Mutating a nanobody against Pseudomonas acyl carrier protein

The target was acyl carrier protein from Pseudomonas: MSNTILRLIEESMEADENTVSLGQVLEWDSIAVVTFMALVDERLGKTISADRLNKCETVDEVVELVAA

The starting nanobody, numbered sequentially along its chain: QVQLVETGGGLVQPGGSLKLSCAASGSISSFSMVGWYRQAPGKQRELVATMSSSGNTYSEDSVKGRFTISRDNAKNTVYLQMNSLKPEDTAVYYCNAIRVRGRPQHYWGQGTQVTVSS

Predicted structure:
Amino acid sequence: MSNTILRLIEESMEADENTVSLGQVLEWDSIAVVTFMALVDERLGKTISADRLNKCETVDEVVELVAA
Amino acid sequence: QVQLVETGGGLVQPGGSLKLSCAASGSISSFSMVGWYRQAPGKQRELVATMSSSGNTYSEDSVKGRFTISRDNAKNTVYLQMNSLKPEDTAVYYCNAIRVRGRPQHYWGQGTQVTVSS
């Protein structure tokens, strides 16, 4: 689960594979946030709130939000 | 190739309403997310509202309760109903669509100007 979510974060930011890891501070713009929501909905069948996602400061927080 | 074309912008008084339309050249049901962004002069483009393929919507706090995103799949059109307009809503409004079957692909319209002034 965690690796799957990390790969989706990378795709949303157009980052190279294996460049996003737990423990990182996450800085992403609203376009990346919306892209991530779309990926999570399409690939995992989950709806996550942009409000909650925008409050995440770290990769770990994003992973926890999606896994909940 | 997908093209998005916005219409419905214009000059409107404070407190007025406008409805923006975004016509897509392809089926909008193929998009995972559709949405509206806006950009005021000298500012960064900011998110206004989004709608997922399942119909879930989100709106930024600054427009929540005043703006409503909707779509008509049969007409391949996304809408933004804007009520209680304020001068700070003045911006170019852009339609956006995202397809994620494969790598994420973004599609943008050319924008339509909305000016709120007395």

All structures and binding outcomes here were computed from models of the complex, not measured.

The first design was P104K in the binder's CDR3, where the proline lay against the target's T35 and L39. The variant's predicted affinity for the target decreased. The lysine formed a salt bridge with target E14 and a hydrogen bond to the E11 backbone, but left T35 and L39, and binder G102 lost its backbone hydrogen bond to target R43. The polar gains apparently did not repay the lost packing.

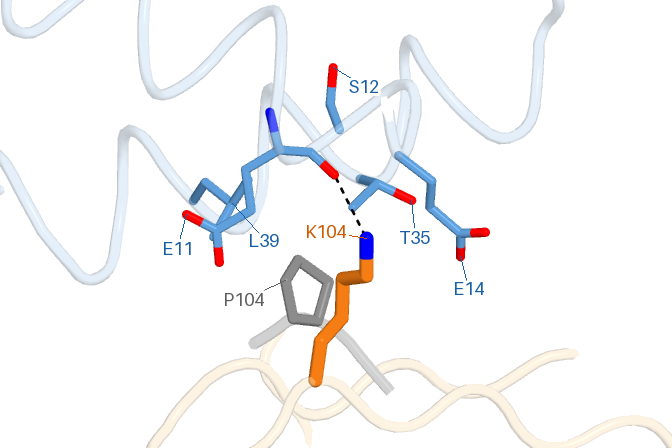
P104K with target E11, S12, E14, T35 and L39, showing the old side chain in gray, the new one in orange and target residues in blue. The close-ups each come from a single predicted structure, whose polar contacts are dashed; the description keeps to bonds found in a majority of the models.

P104I replaced the same proline with a branched hydrocarbon. This mutant was expected to bind just as the parent sequence did. Isoleucine kept target T35 and L39 and added E11, perhaps offsetting the hydrogen bonds that binder G102 and H106 lost.

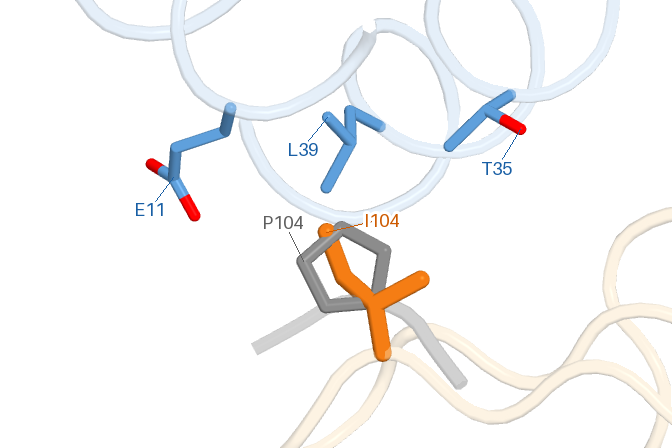
P104I with target E11, T35 and L39.

S53G removed a CDR2 side chain that only grazed target D41. No effect on affinity was predicted. Glycine made no lasting contact, and the serine had probably contributed little.

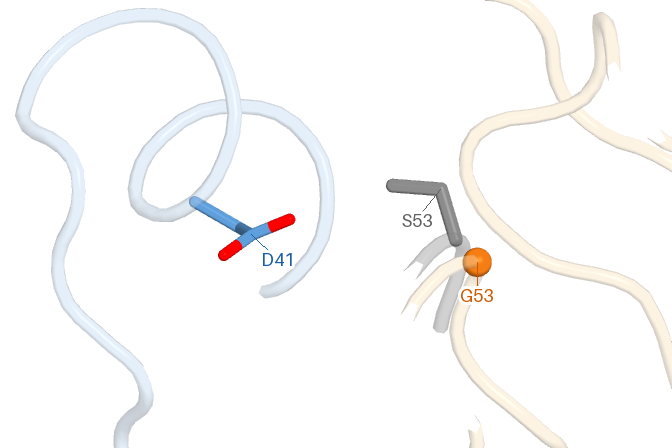
S53G beside target D41.

H106T changed a CDR3 histidine that hydrogen bonded to target T35. With it included, the binder was predicted to track the parent sequence closely. The threonine had no consistent target contact, which suggests that the hydrogen bond was dispensable.

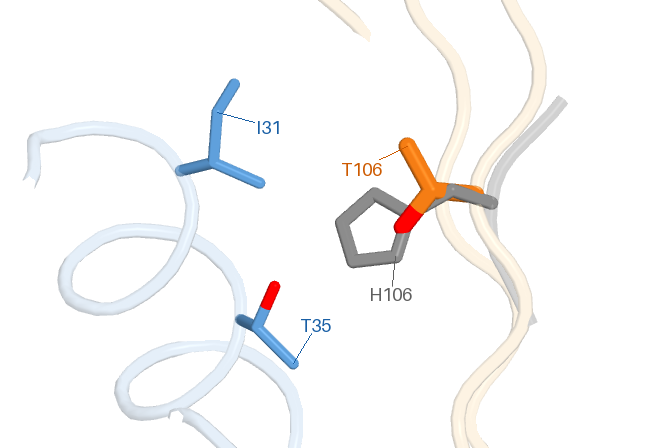
H106T near target I31 and T35.

N56T+G102L altered a CDR2 asparagine resting on target T47 and the CDR3 glycine bonded to target R43. The pair yielded a modelled binder equivalent to the parent sequence, which therefore remained the starting nanobody. T56 only brushed T47, while binder S53 gained a hydrogen bond to target D41. L102 kept the R43 bond, which uses the backbone and so need not depend on the side chain.

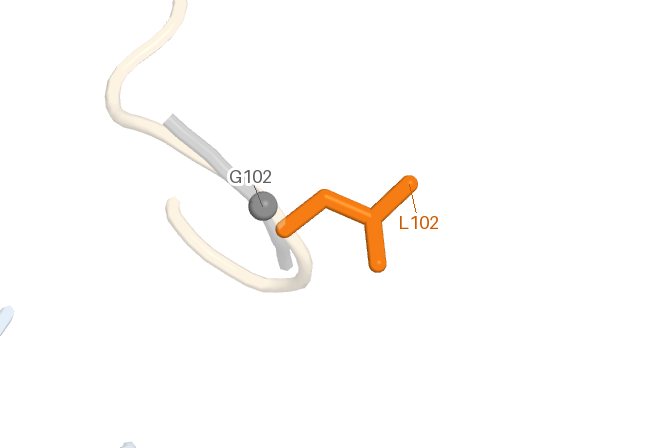
G102L, with no target residue close enough to be drawn.

S52R lengthened a CDR2 residue that had no stable contact with the target. In its presence, predicted binding appeared enhanced, and this design became the parent sequence. The arginine formed a salt bridge with target D41, lay against T47 and hydrogen bonded to the I48 backbone. Its reach and positive charge seem to have outweighed two lost contacts, binder M33 with target M37 and binder T50 with target V34.

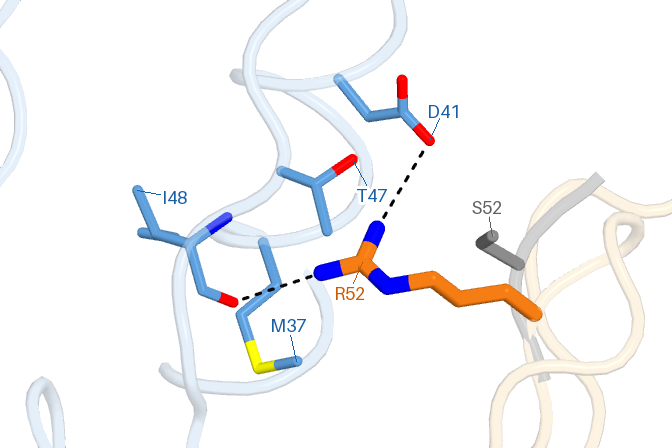
S52R with target M37, D41, T47 and I48.

H106F swapped the histidine bonded to target T35 for a nonpolar ring. The variant's computed affinity decreased. Phenylalanine leaned on T35 but could not hydrogen bond to it. Since threonine had dropped that bond without penalty, a larger, greasier ring may simply fit poorly beside the target's hydroxyl group.

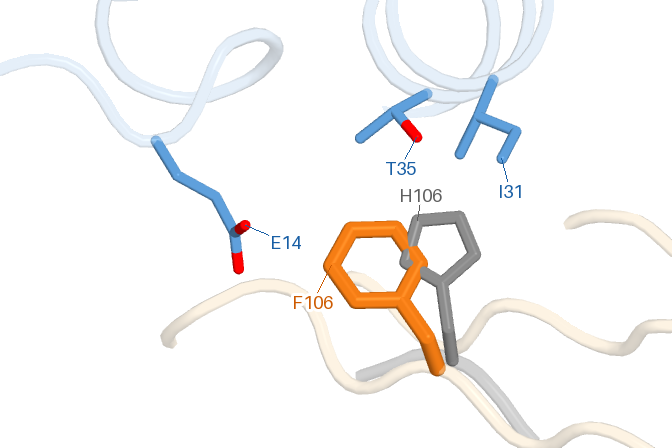
H106F with target E14, I31 and T35.

Y58W enlarged a CDR2 tyrosine that covered target A50 and D51 and hydrogen bonded to N54. The mutant was expected to bind about as avidly as the parent sequence. Tryptophan covered the same two residues and bonded to D51 instead of N54, apparently an even trade.

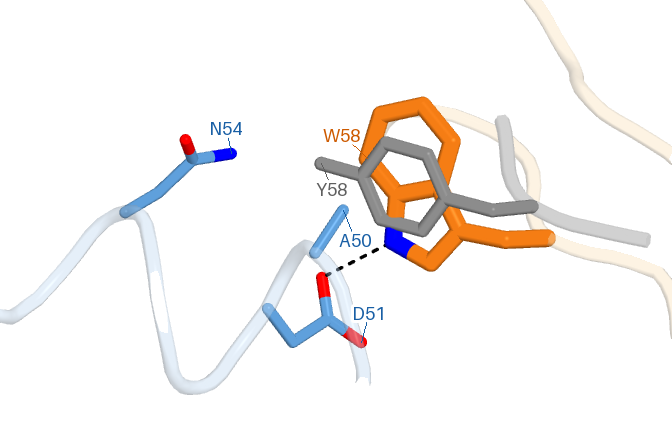
Y58W with target A50, D51 and N54.

V100L+G102W added bulk in CDR3, where the valine touched target A38, L39 and E42 and the glycine backbone bonded to R43. The predicted effect on affinity was neutral. Leucine kept all three contacts, while tryptophan lost the bond and only skimmed target E11 and R43. The extra bulk seems to have found little new surface to cover.

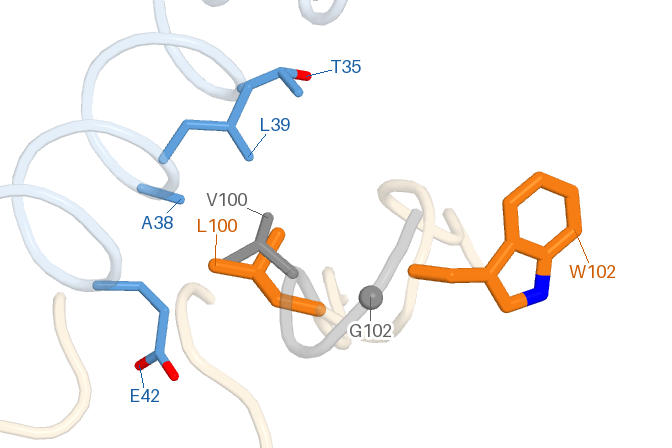
V100L+G102W with target T35, A38, L39 and E42.

V100A+R101Q shrank that valine and removed the charge from its neighbor, which was only just in contact with target E42. With both included, the binder was expected to keep pace with the parent sequence. Alanine retained only target A38, but glutamine settled against E42 and binder T50 regained target V34, possibly making up the difference.

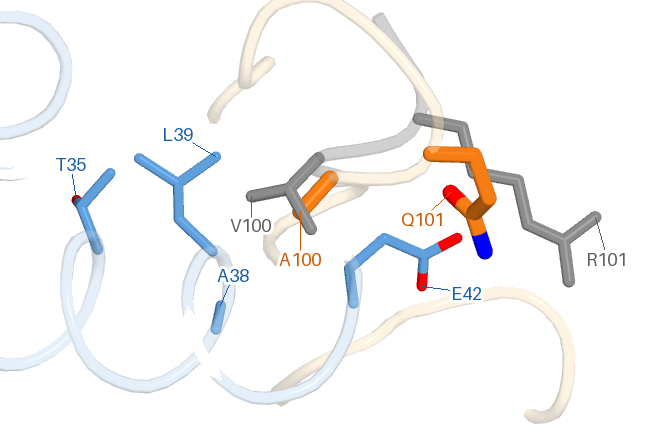
V100A+R101Q with target T35, A38, L39 and E42.

S32N+P104V changed a CDR1 serine that just reached target A38 and the proline lying on T35 and L39. Together they yielded a tighter predicted binder, which became the parent sequence. N32 hydrogen bonded to target E42, and V104 kept T35 and L39 while adding E11. Binder I98 also gained target T35, though H106 lost its hydrogen bond there. An amide suits a carboxylate and valine suits a nonpolar patch, but neither mutation was tested alone, so the credit cannot be divided.

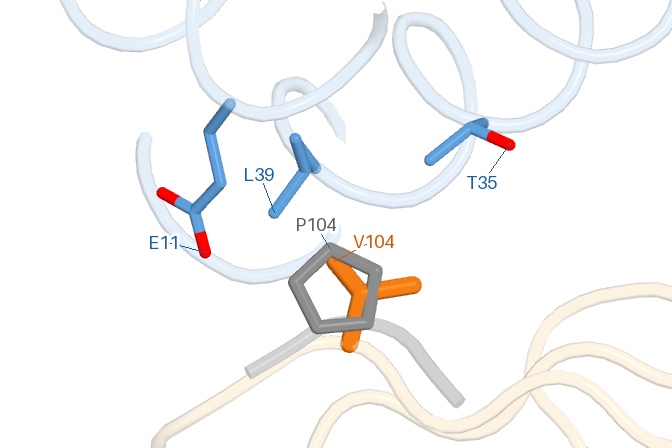
P104V with target E11, T35 and L39.

I98L moved the branch point of a CDR3 side chain that sat on target V34 and T35. In its presence, modelled binding appeared enhanced, and it was carried into the parent sequence. Leucine held both contacts and extended to target A38, which binder M33 gave up. Binder R101 gained a salt bridge with target E42, and H106 recovered its bond to T35. Leucine's shape probably fitted this helix face better and let its neighbors settle.

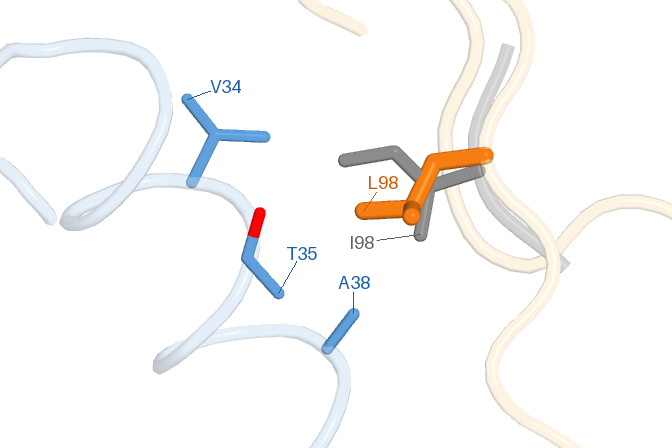
I98L with target V34, T35 and A38.

L98M put an unbranched chain in place of the leucine spanning target V34, T35 and A38. The variant's predicted affinity decreased. Methionine kept V34 and T35 but missed A38, as isoleucine had, which suggests that covering all three from this position mattered.

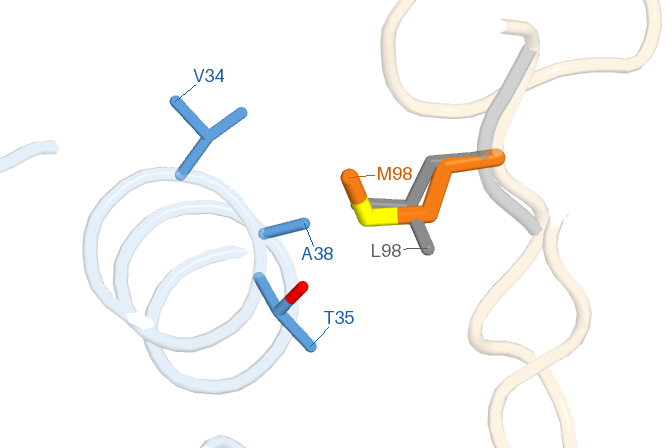
L98M with target V34, T35 and A38.

Y58F+L98R removed the hydroxyl from the tyrosine that bonded to target N54 and put a charge in place of that same leucine. The mutant was expected to bind far less avidly than the parent sequence. The model found no reliable binding arrangement, so no new contacts could be read. A charge forced against the largely nonpolar patch around target V34 and A38 is a plausible cause, although the two mutations were not separated.

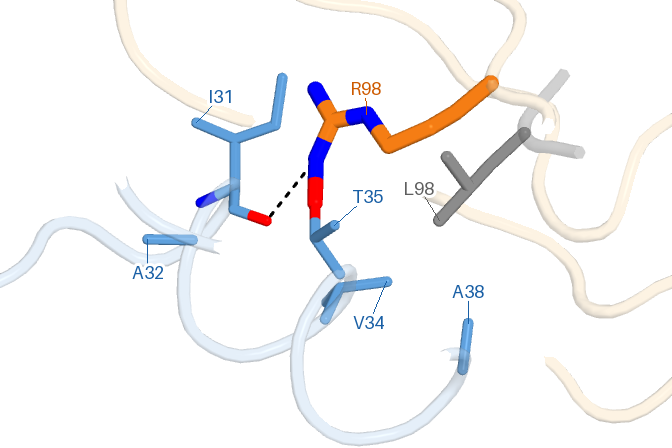
L98R with target I31, A32, V34, T35 and A38.

G102D placed an acid at the CDR3 glycine whose backbone bonded to target R43. No effect on affinity was expected from the models. The aspartate lost that bond and made only slight contact with R43, forming no salt bridge. Opposite charges evidently need the right geometry, and the backbone bond seems to have been worth little.

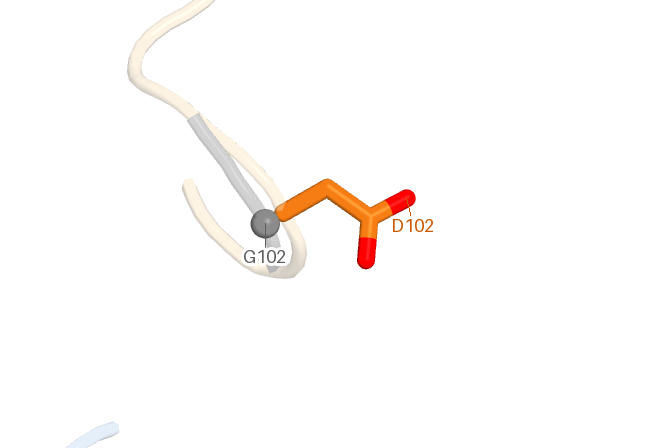
G102D, with no target residue near enough to be drawn.

V104Y replaced the valine touching target E11, T35 and L39 with a large aromatic residue. With it included, the binder was predicted to underperform the parent sequence. Tyrosine kept E11 and T35 and hydrogen bonded to target E14, but lost L39. As with lysine, reaching E14 at the expense of L39 looked like a poor exchange.

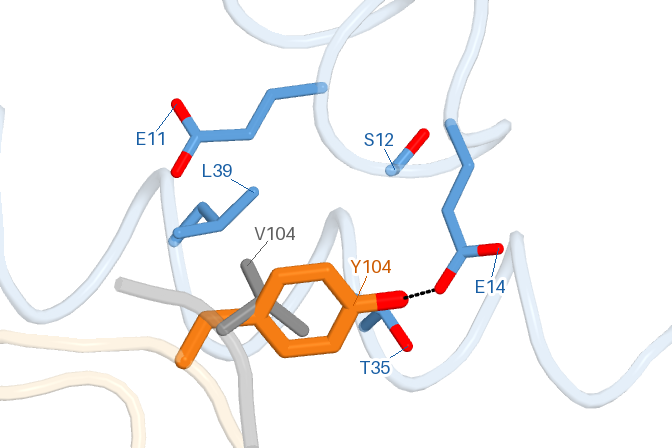
V104Y with target E11, S12, E14, T35 and L39.

M33W+V104R enlarged a CDR1 methionine resting on target V34 and made the same valine long and charged. The pair yielded a far looser predicted binder. Tryptophan spread over target V34, M37 and A38, while arginine formed a salt bridge with E14 and left E11 and L39. Binder R52 traded its bond to target I48 for one to T47, Y58 slipped off target D51, and G102 lost its bond to R43. The loss of L39 fits the earlier pattern, but the tryptophan may also have shifted the interface.

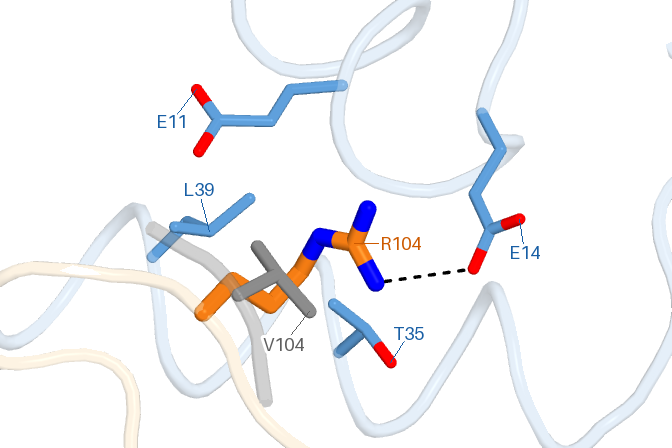
V104R with target E11, E14, T35 and L39.

R101L+G102D changed the arginine that formed a salt bridge with target E42 and the glycine bonded to R43. In their presence, computed binding appeared unaffected. Both interactions gave way to glancing contacts. Since G102D alone had been neutral, the salt bridge probably contributed little as well.

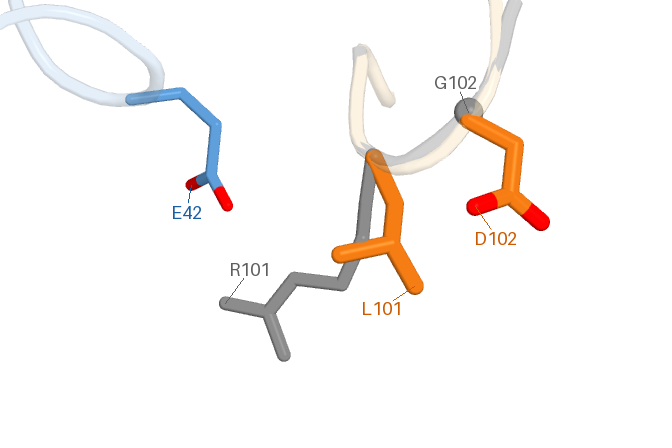
R101L+G102D beside target E42.

Y58H put a smaller ring in place of the tyrosine contacting target A50, D51 and N54. The variant's predicted affinity was maintained. Histidine kept only A50, while binder E60 picked up a hydrogen bond to target N54, which may have compensated.

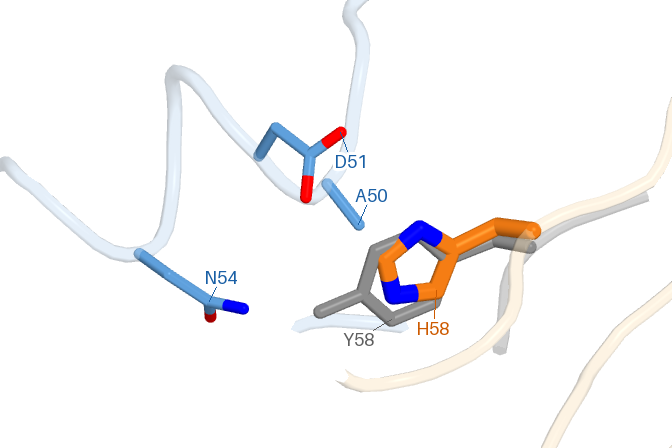
Y58H with target A50, D51 and N54.

The best design overall was S32N+S52R+I98L+P104V, with a confidently modelled interface and far better predicted binding than the starting nanobody: QVQLVETGGGLVQPGGSLKLSCAASGSISSFNMVGWYRQAPGKQRELVATMRSSGNTYSEDSVKGRFTISRDNAKNTVYLQMNSLKPEDTAVYYCNALRVRGRVQHYWGQGTQVTVSS

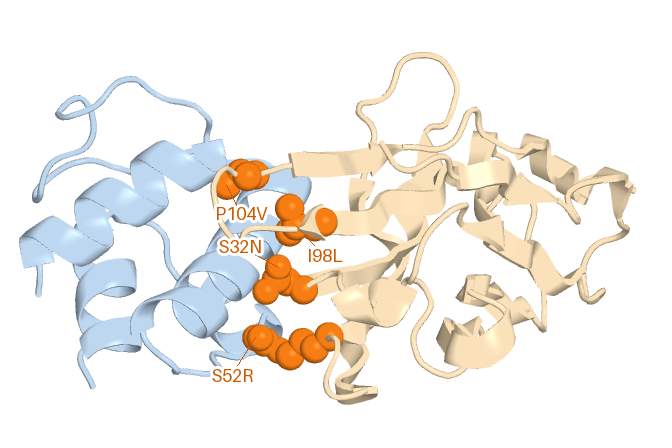
The whole final complex, with the target in pale blue, the binder in pale orange and the side chains that differ from the start as orange spheres.

For this target, the predictions favor medium-sized, branched hydrophobic side chains along the helix that carries V34, T35, A38 and L39. Leucine was best at binder position 98, where it covered the first three. At binder position 104 they favor a compact residue that stays on target L39, such as the final valine, though proline and isoleucine also held that contact. Binder M33 and L47 on target V34, and Y37 and W108 on target I31, completed the nonpolar surface, but were not tested individually.

Around that surface, the predictions favor polar groups that reach the target's acids. The clearest case was arginine at binder position 52, which engaged target D41, T47 and I48 at once. Asparagine at binder position 32, bonded to target E42, was also part of a favored pair. Binder positions 53, 56 and 100 to 102 tolerated the changes tried, sometimes only in pairs, and position 58 accepted tyrosine, tryptophan or histidine.

The models argue against methionine and probably a charge at binder position 98, phenylalanine at 106, and long or bulky residues at 104 that abandon target L39 for E14. A new salt bridge or hydrogen bond was no guarantee of better predicted binding when it came at the cost of that packing.